A lone phenylalanine lies on a strand beside the aliphatic side chains of neighboring helices, marking the site approached here on a DUF4325 domain-containing protein from Spiribacter.

The target sequence was: MTSAIKPEGSDLASRATGAALRESIEQSARDDGLATVDLSGVQTLAESFADEAFGVLALRHGVDWVVEHVEFHGASEAVLTTIARVIDRRYPVEVA

The starting nanobody was: EVQLVESGGGLVQAGGSLRLSCVASGITIENLLMAWYRQPPGNERDWVATIWLKWTAYADSVKGRFTVSRDNAKNTLYLQMNSLEPEDTATYYCWDDYHEIWGQGTLVTVSS

Structure prediction before any mutation:
């Protein structure tokens, strides 16, 4: 059973704290095969934070890896949308 | 051309169930952030549910009653609506966040 990674604060904005979250995700995936990220209570997720935490994660490992190894819990519509957009920027969906 | 076509709306009694479908063409929806919205008569369009990859989110008013899902082989988004209430009456729209495209809508009327 993996412990959830809960980012501190309701307003996640800096690239430095985004990179720290990414590293925690990578560590949990290495150690436990899964990283659970608790986003309940997050009101504001800046694109810079999201890109560093999740966009770079997808660039490094691919979106399939993120699906396989990462669980998002408690994300609002806005937070989930921001995560999807930064991942798409780094690992684009197919153009029709 | 990218197209989203909703279906499955209709008249249903309170407490009943209904499943809406949104068939996509011109795009593959498997990796896209997709959502359902609804517009009650005379009101603004409200968010209902979002699905992206394996993750979902729901408006508080529908949690536990509605389930969004996707069938990638059929390129179709679904909304299963249970325990329907008269306030669920609305035109339901499928939304593709990547292309910023709405479907045409399907009307759900819940009678008492």
């Amino acid at each position: 059973m993996t412990s959830a990674i809960k980012p501190e604060g309701s307003d996640l904005a800096s690239r430095a704290t985004g990179a720290a979250l990414r590293e925690s995700i990578e560590q949990s995936a290495r150690d436990d095969g899964l990283a659970t990220v608790d986003l309940s209570g997050v009101q504001t997720l800046a694109e810079s934070f999201a890109d560093e935490a999740f966009g770079v994660l997808a660039l490094r490992h691919g979106v399939d890896w993120v699906v396989e190894h990462v669980e998002f819990h408690g994300a609002s519509e806005a937070v989930l949308t921001t995560i999807a957009r930064v991942i798409d920027r780094r690992y684009p969906v197919e153009v029709a | 051309e990218v197209q989203l076509v909703e279906s499955g709306g209709g008249l249903v009694q309170a407490g009943g169930s209904l499943r809406l479908s949104c068939v996509a063409s011109g795009i593959t929806i498997e990796n896209l952030l997709m959502a359902w919205y609804r517009q009650p008569p005379g009101n603004e369009r409200d968010w209902v549910a979002t699905i992206w990859l394996k993750w979902t989110a729901y408006a508080d008013s529908v949690k536990g009653r509605f389930t969004v899902s996707r069938d990638n082989a059929k390129n179709t988004l679904y909304l299963q609506m249970n325990s329907l209430e008269p306030e669920d009456t609305a035109t339901y729209y499928c939304w593709d966040d990547y292309h910023e495209i709405w479907g045409q809508g399907t009307l759900v009327t819940v009678s008492s």

Residues were numbered sequentially along each chain. All structures and outcomes were computed, and none was checked by experiment. Each mutant was made from, and compared with, the best design so far, called the reference.

The first mutant combined G26E, at a position without steady target contact, with L53E in CDR2, where leucine lay against target V67. Its predicted binding was on par with that of the reference. E53 kept the V67 contact despite nearing the like charge of target D88, suggesting some tolerance at this position.

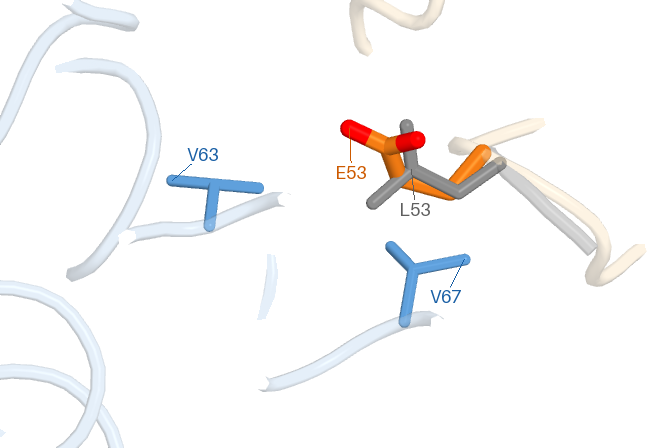
L53E beside target V63 and V67, with the old side chain gray, the new one orange and target residues blue. Only one of the repeated predictions is pictured each time, with dashes for its possible hydrogen bonds; the text follows the consensus of the predictions, so the two can differ.

L32M and W52D replaced a leucine touching target V93 and a tryptophan covering target L80, I83, A84 and I87. In the model, the pair made the binder far inferior to the reference. No reliable pose emerged, probably because aspartate put a charge on a hydrophobic surface, although M32 may have contributed.

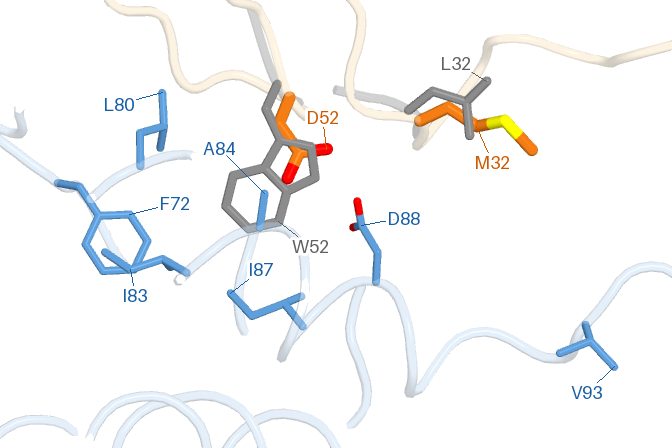
W52D and L32M with target L80, I83, A84, I87 and V93.

L53K and D97Q altered the contact with target V67 and a CDR3 salt bridge to target R85. Together they did not appreciably alter computed binding. K53 reached target V63 as well as V67, while Q97 only grazed target T81. The salt bridge seemed dispensable, unless other contacts compensated.

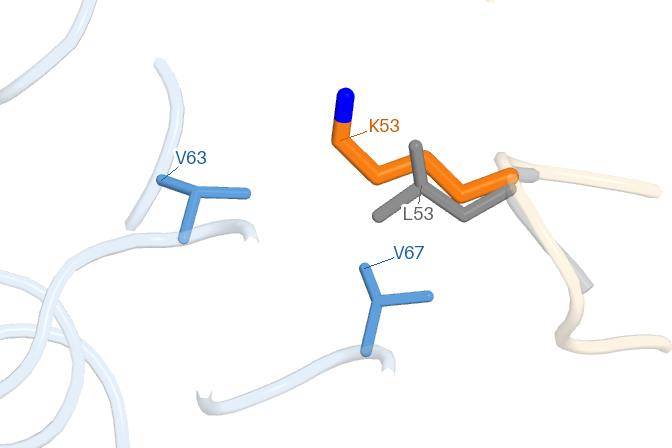
L53K beside target V63 and V67.

N31R changed a CDR1 residue touching target V93, and W52F shrank the tryptophan over target L80, I83, A84 and I87. This mutant was predicted to bind better and became the reference. R31 met target Y91 and formed a salt bridge with target E94, while F52 retained A84 and I87. Binder W55 gained target I87 and a hydrogen bond to the target V70 backbone, and binder T50 reached L80. The smaller ring may have let CDR2 settle closer, but neither replacement was isolated.

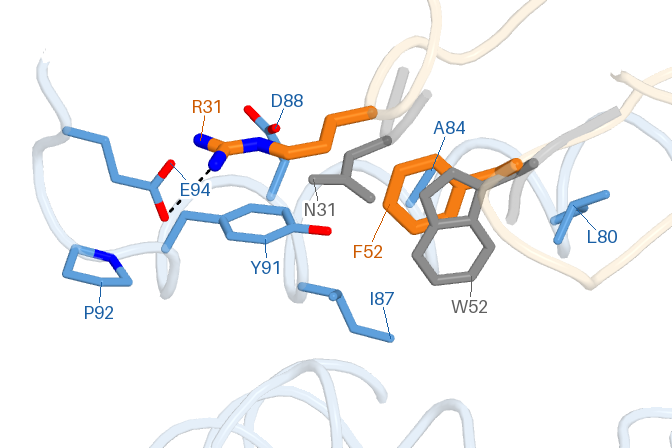
W52F and N31R with target A84, I87, Y91 and E94.

R31F alone removed the arginine that touched target Y91 and paired with target E94. Predicted binding was worse than that of the reference. F31 lay against target Y91 and V93 and hydrogen-bonded to the Y91 backbone, but these contacts apparently could not substitute for a flexible, positive side chain near acidic residues.

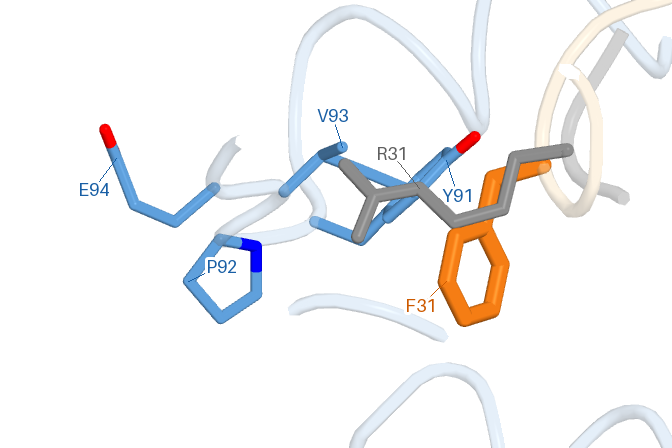
R31F beside target Y91, V93 and E94.

L53W enlarged the residue on target V67, while W55V removed a tryptophan that contacted target V66, V67, F72 and I87 and bonded to the V70 backbone. The pair presumably made the binder inferior. The pose shifted, W53 took over the old tryptophan's nonpolar partners, and V55 touched target F72 and L80. The relocated ring apparently failed to restore the loop's fit, and binder K54 lost its bond to the V67 backbone.

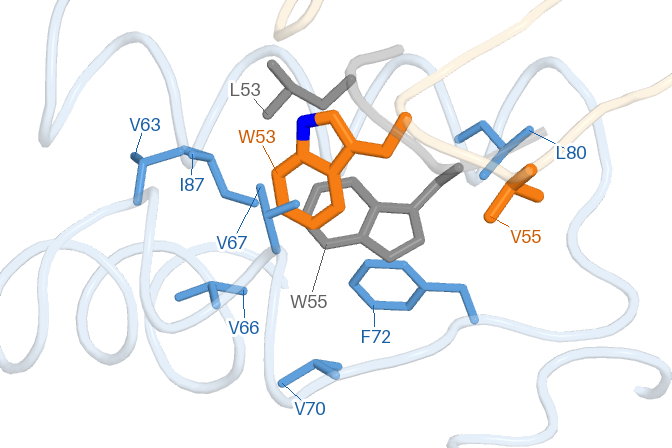
W55V and L53W with target V66, V67, V70, F72, L80 and I87.

L53E and A57I changed residues resting on target V67 and L80, respectively. They sharply reduced modelled binding. E53 touched target V63 and V67, I57 spread across target S76, E77 and L80, and binder T50 lost L80. Since E53 had been tolerated earlier, crowding by isoleucine was the likelier cause.

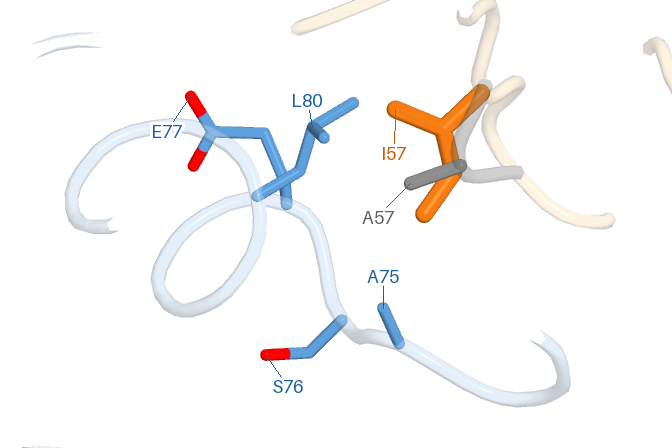
A57I beside target S76, E77 and L80.

L33I altered a CDR1 leucine on target T81 and A84, and L53W again enlarged the residue on target V67. The mutant was expected to bind less well. I33 exchanged T81 for target R85, and W53 added target V63. These contacts did not clearly explain the decline.

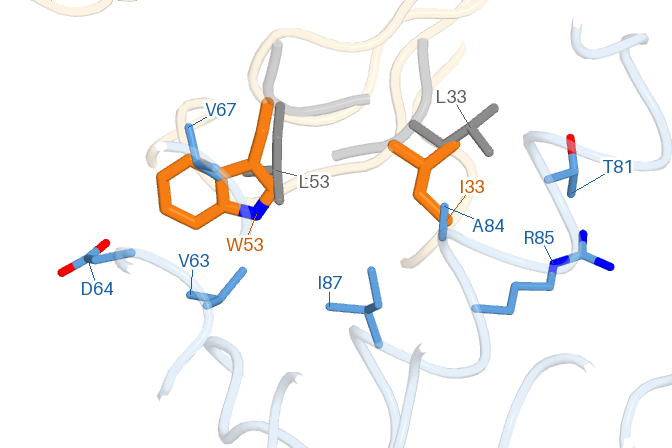
L53W and L33I with target V63, V67, T81, A84 and R85.

D97Y alone gave up the salt bridge to target R85. Computed binding was better than that of the reference, and the replacement was carried forward. Y97 hydrogen-bonded to target E77, while binder R31 rearranged and paired with target D88. Tyrosine probably suited this spot because its hydroxyl could reach a carboxylate that aspartate would repel.

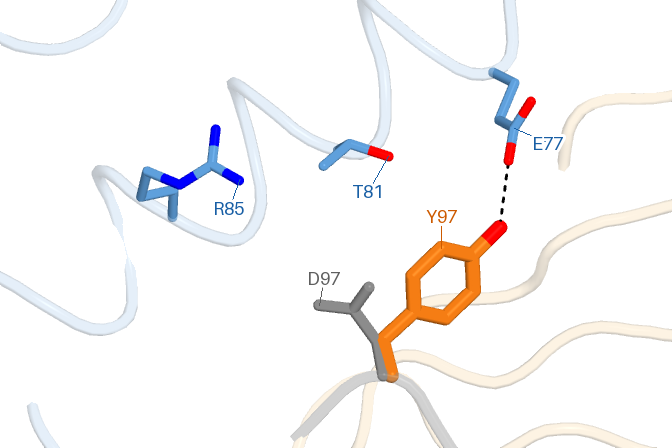
D97Y with target E77, T81 and R85.

Y98N removed a hydrogen bond to target D88, and E100G changed a CDR3 residue with no steady contact. The pair presumably made the binder superior, and this mutant became the reference. Neither new residue held a target contact, and binder R31 returned to rest against target Y91. The contacts left the gain unexplained, although shedding negative charge near an acidic target may have helped.

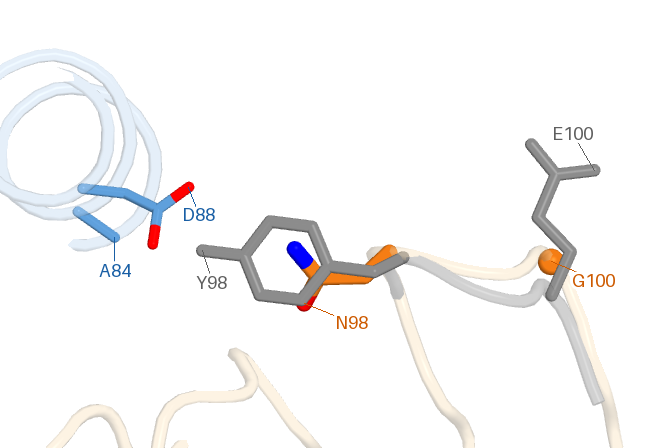
Y98N and E100G with target A84 and D88.

R31F and W55L replaced the arginine on target Y91 and the tryptophan among target V66, V67, F72 and I87. They greatly reduced predicted binding. F31 touched target V63, L55 touched target F72 and L80, and both W55's and binder K54's bonds to the target V70 backbone disappeared. Leucine lacks the indole's breadth and NH donor, which probably compounded the cost seen with R31F alone.

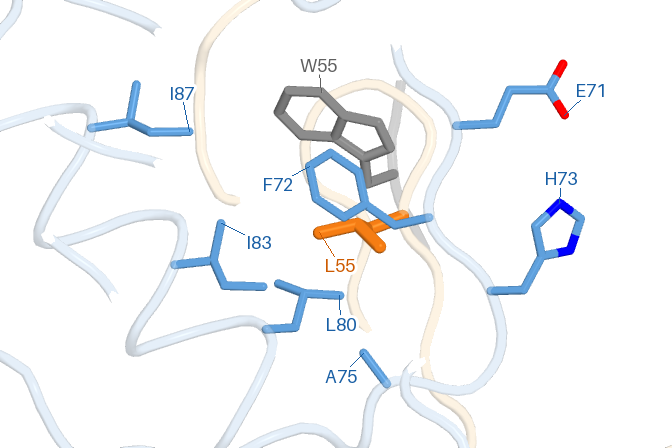
W55L with target F72, L80 and I87.

T50V and Y97F each removed a hydroxyl, from a threonine on target L80 and from the tyrosine bonded to target E77. The mutant bound far worse in the model. V50 lay against E77 and L80, while F97 only brushed E77 and target T81. The E77 carboxylate had probably traded a polar partner for nonpolar neighbors.

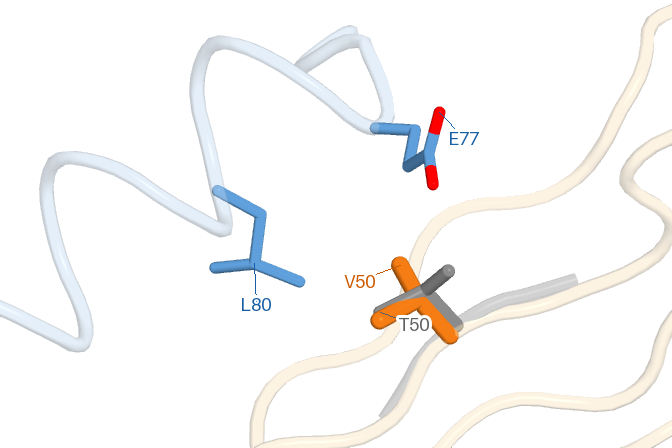
T50V beside target E77 and L80.

I51D and F52D replaced an isoleucine that grazed target L80 and the ring on target A84 and I87. Predicted binding was far worse than that of the reference. As with the earlier aspartate at 52, no dependable pose was found. Charge probably suited this nonpolar patch poorly, and D51 may also have disturbed the nanobody's fold.

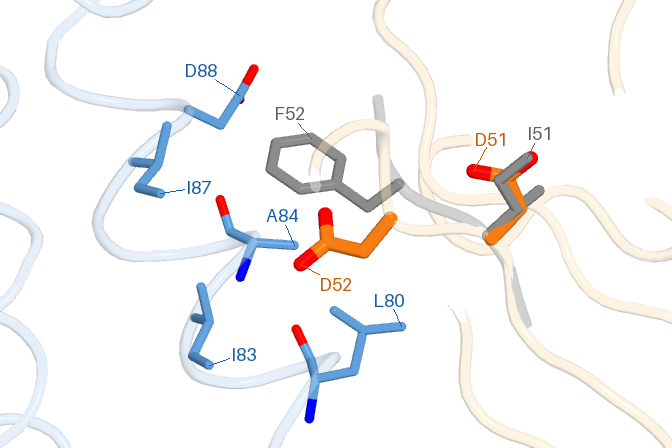
F52D and I51D, laid onto the reference pose, with target L80, I83, A84 and I87.

F52L changed the same ring on target A84 and I87, and T56F enlarged a residue at the fringe of target L80. The pair presumably made the binder inferior. L52 contacted target L80, I83 and A84, F56 only skimmed target A75 and L80, and both position 52 and binder W55 lost I87. Hydrophobicity alone seemed insufficient at 52, though F56 could have shared the blame.

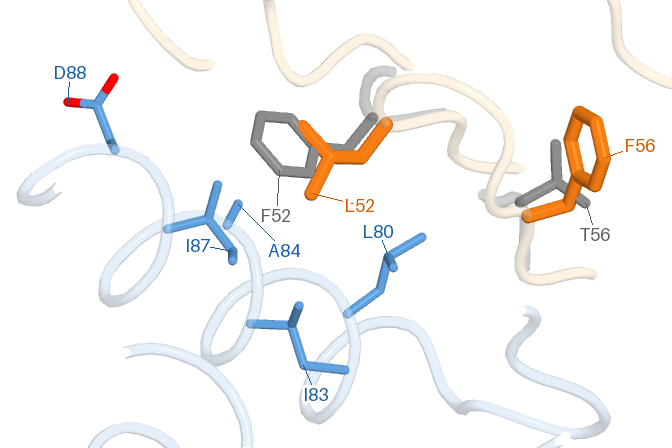
F52L and T56F with target L80, I83, A84 and I87.

R31N and Y97I replaced the residues touching target Y91 and E77, respectively. They strongly reduced computed binding. N31 still met Y91, but I97 merely brushed target T81. Losing the positive charge and the hydrogen bond to E77 plausibly accounted for the drop.

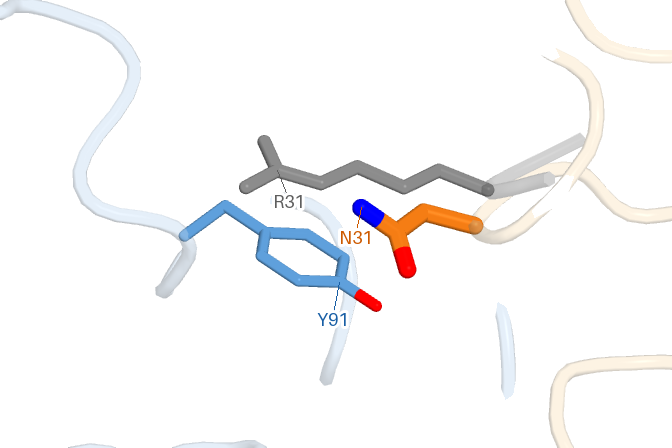
R31N beside target Y91.

L53F and K54Y changed neighbors on target V67, of which the lysine also bonded to the target backbone at V67 and V70. The mutant was predicted to bind worse. F53 added target V63, and Y54 kept its V67 contacts but not the V70 bond. Lysine probably served this backbone better, although a ring at 53 could also have been costly.

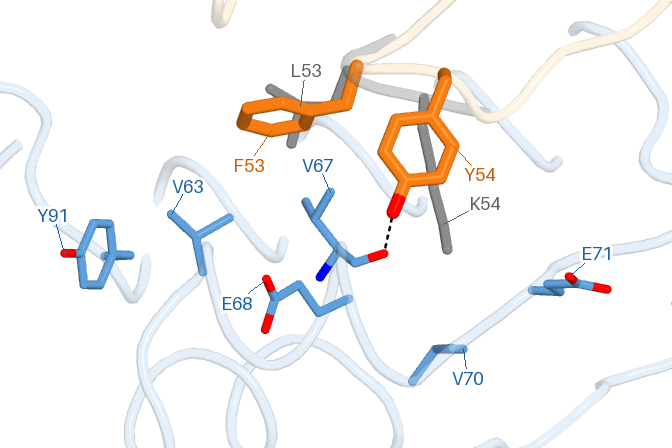
K54Y and L53F with target V63, V67, V70 and E71.

L33V alone shortened the leucine on target T81 and A84. Modelled binding was on par with that of the reference, which was retained. V33 made only light contact with both, while binder Y97 settled against T81, perhaps compensating.

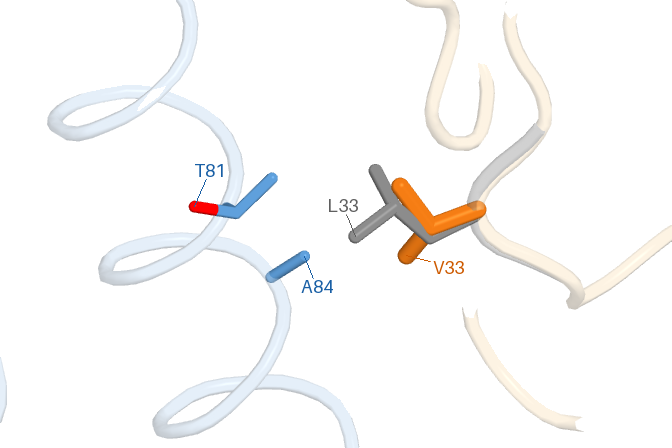
L33V beside target T81 and A84.

F52T alone removed the ring on target A84 and I87. It presumably made the binder far inferior. T52 touched target L80 and A84 but not I87, and binder K54 lost its bond to the target V70 backbone. A large ring here therefore seemed both to cover the helix and to position the loop.

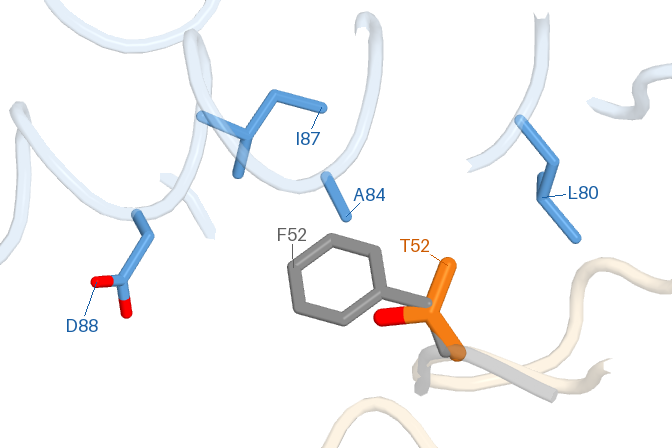
F52T with target L80, A84 and I87.

R31N and L33F replaced the arginine on target Y91 and the leucine on target T81 and A84. The pair greatly reduced predicted binding. N31 moved to target V93, while F33 gained no new partners. The lost charge, a crowded ring, or both may have been responsible.

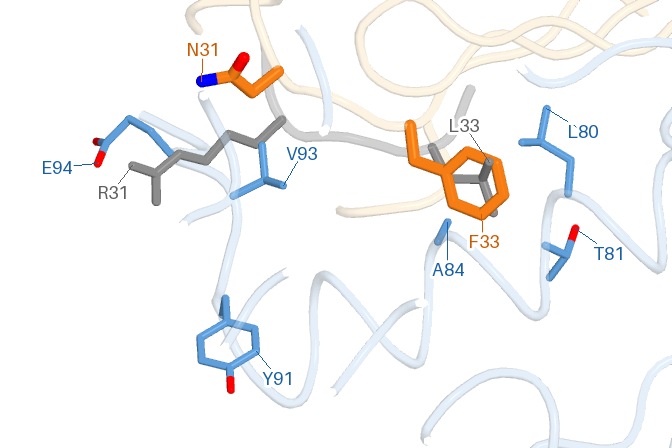
L33F and R31N with target T81, A84, Y91 and V93.

The best design overall carried N31R, W52F, D97Y, Y98N and E100G. It had a confidently modelled interface and was predicted to bind far better than the starting nanobody.

Its sequence was: EVQLVESGGGLVQAGGSLRLSCVASGITIERLLMAWYRQPPGNERDWVATIFLKWTAYADSVKGRFTVSRDNAKNTLYLQMNSLEPEDTATYYCWDYNHGIWGQGTLVTVSS

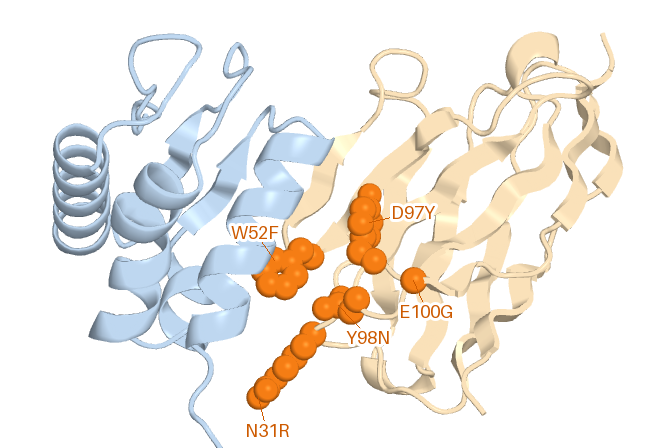
The final complex, with the target pale blue, the binder pale orange and side chains differing from the start as orange spheres.

The predictions favored an interface centered on CDR2, with an aromatic ring at binder position 52 over target A84 and I87, tryptophan at 55 among target V66, V67, F72 and I87, and lysine at 54 bonding to the target backbone. Around this core, they favored arginine at 31 near target Y91 and tyrosine at 97 bonding to target E77, which framework residues Y37 and W47 also contacted. Binder T50 and A57 were best left in place against target L80. Position 33 accepted leucine or valine, and 53 tolerated either charge, although every mutant with a ring there fared worse. The models argued against small or acidic residues at 52, aliphatic ones at 55, and added bulk or lost hydroxyls around target E77, with the caution that much of this evidence came from paired replacements.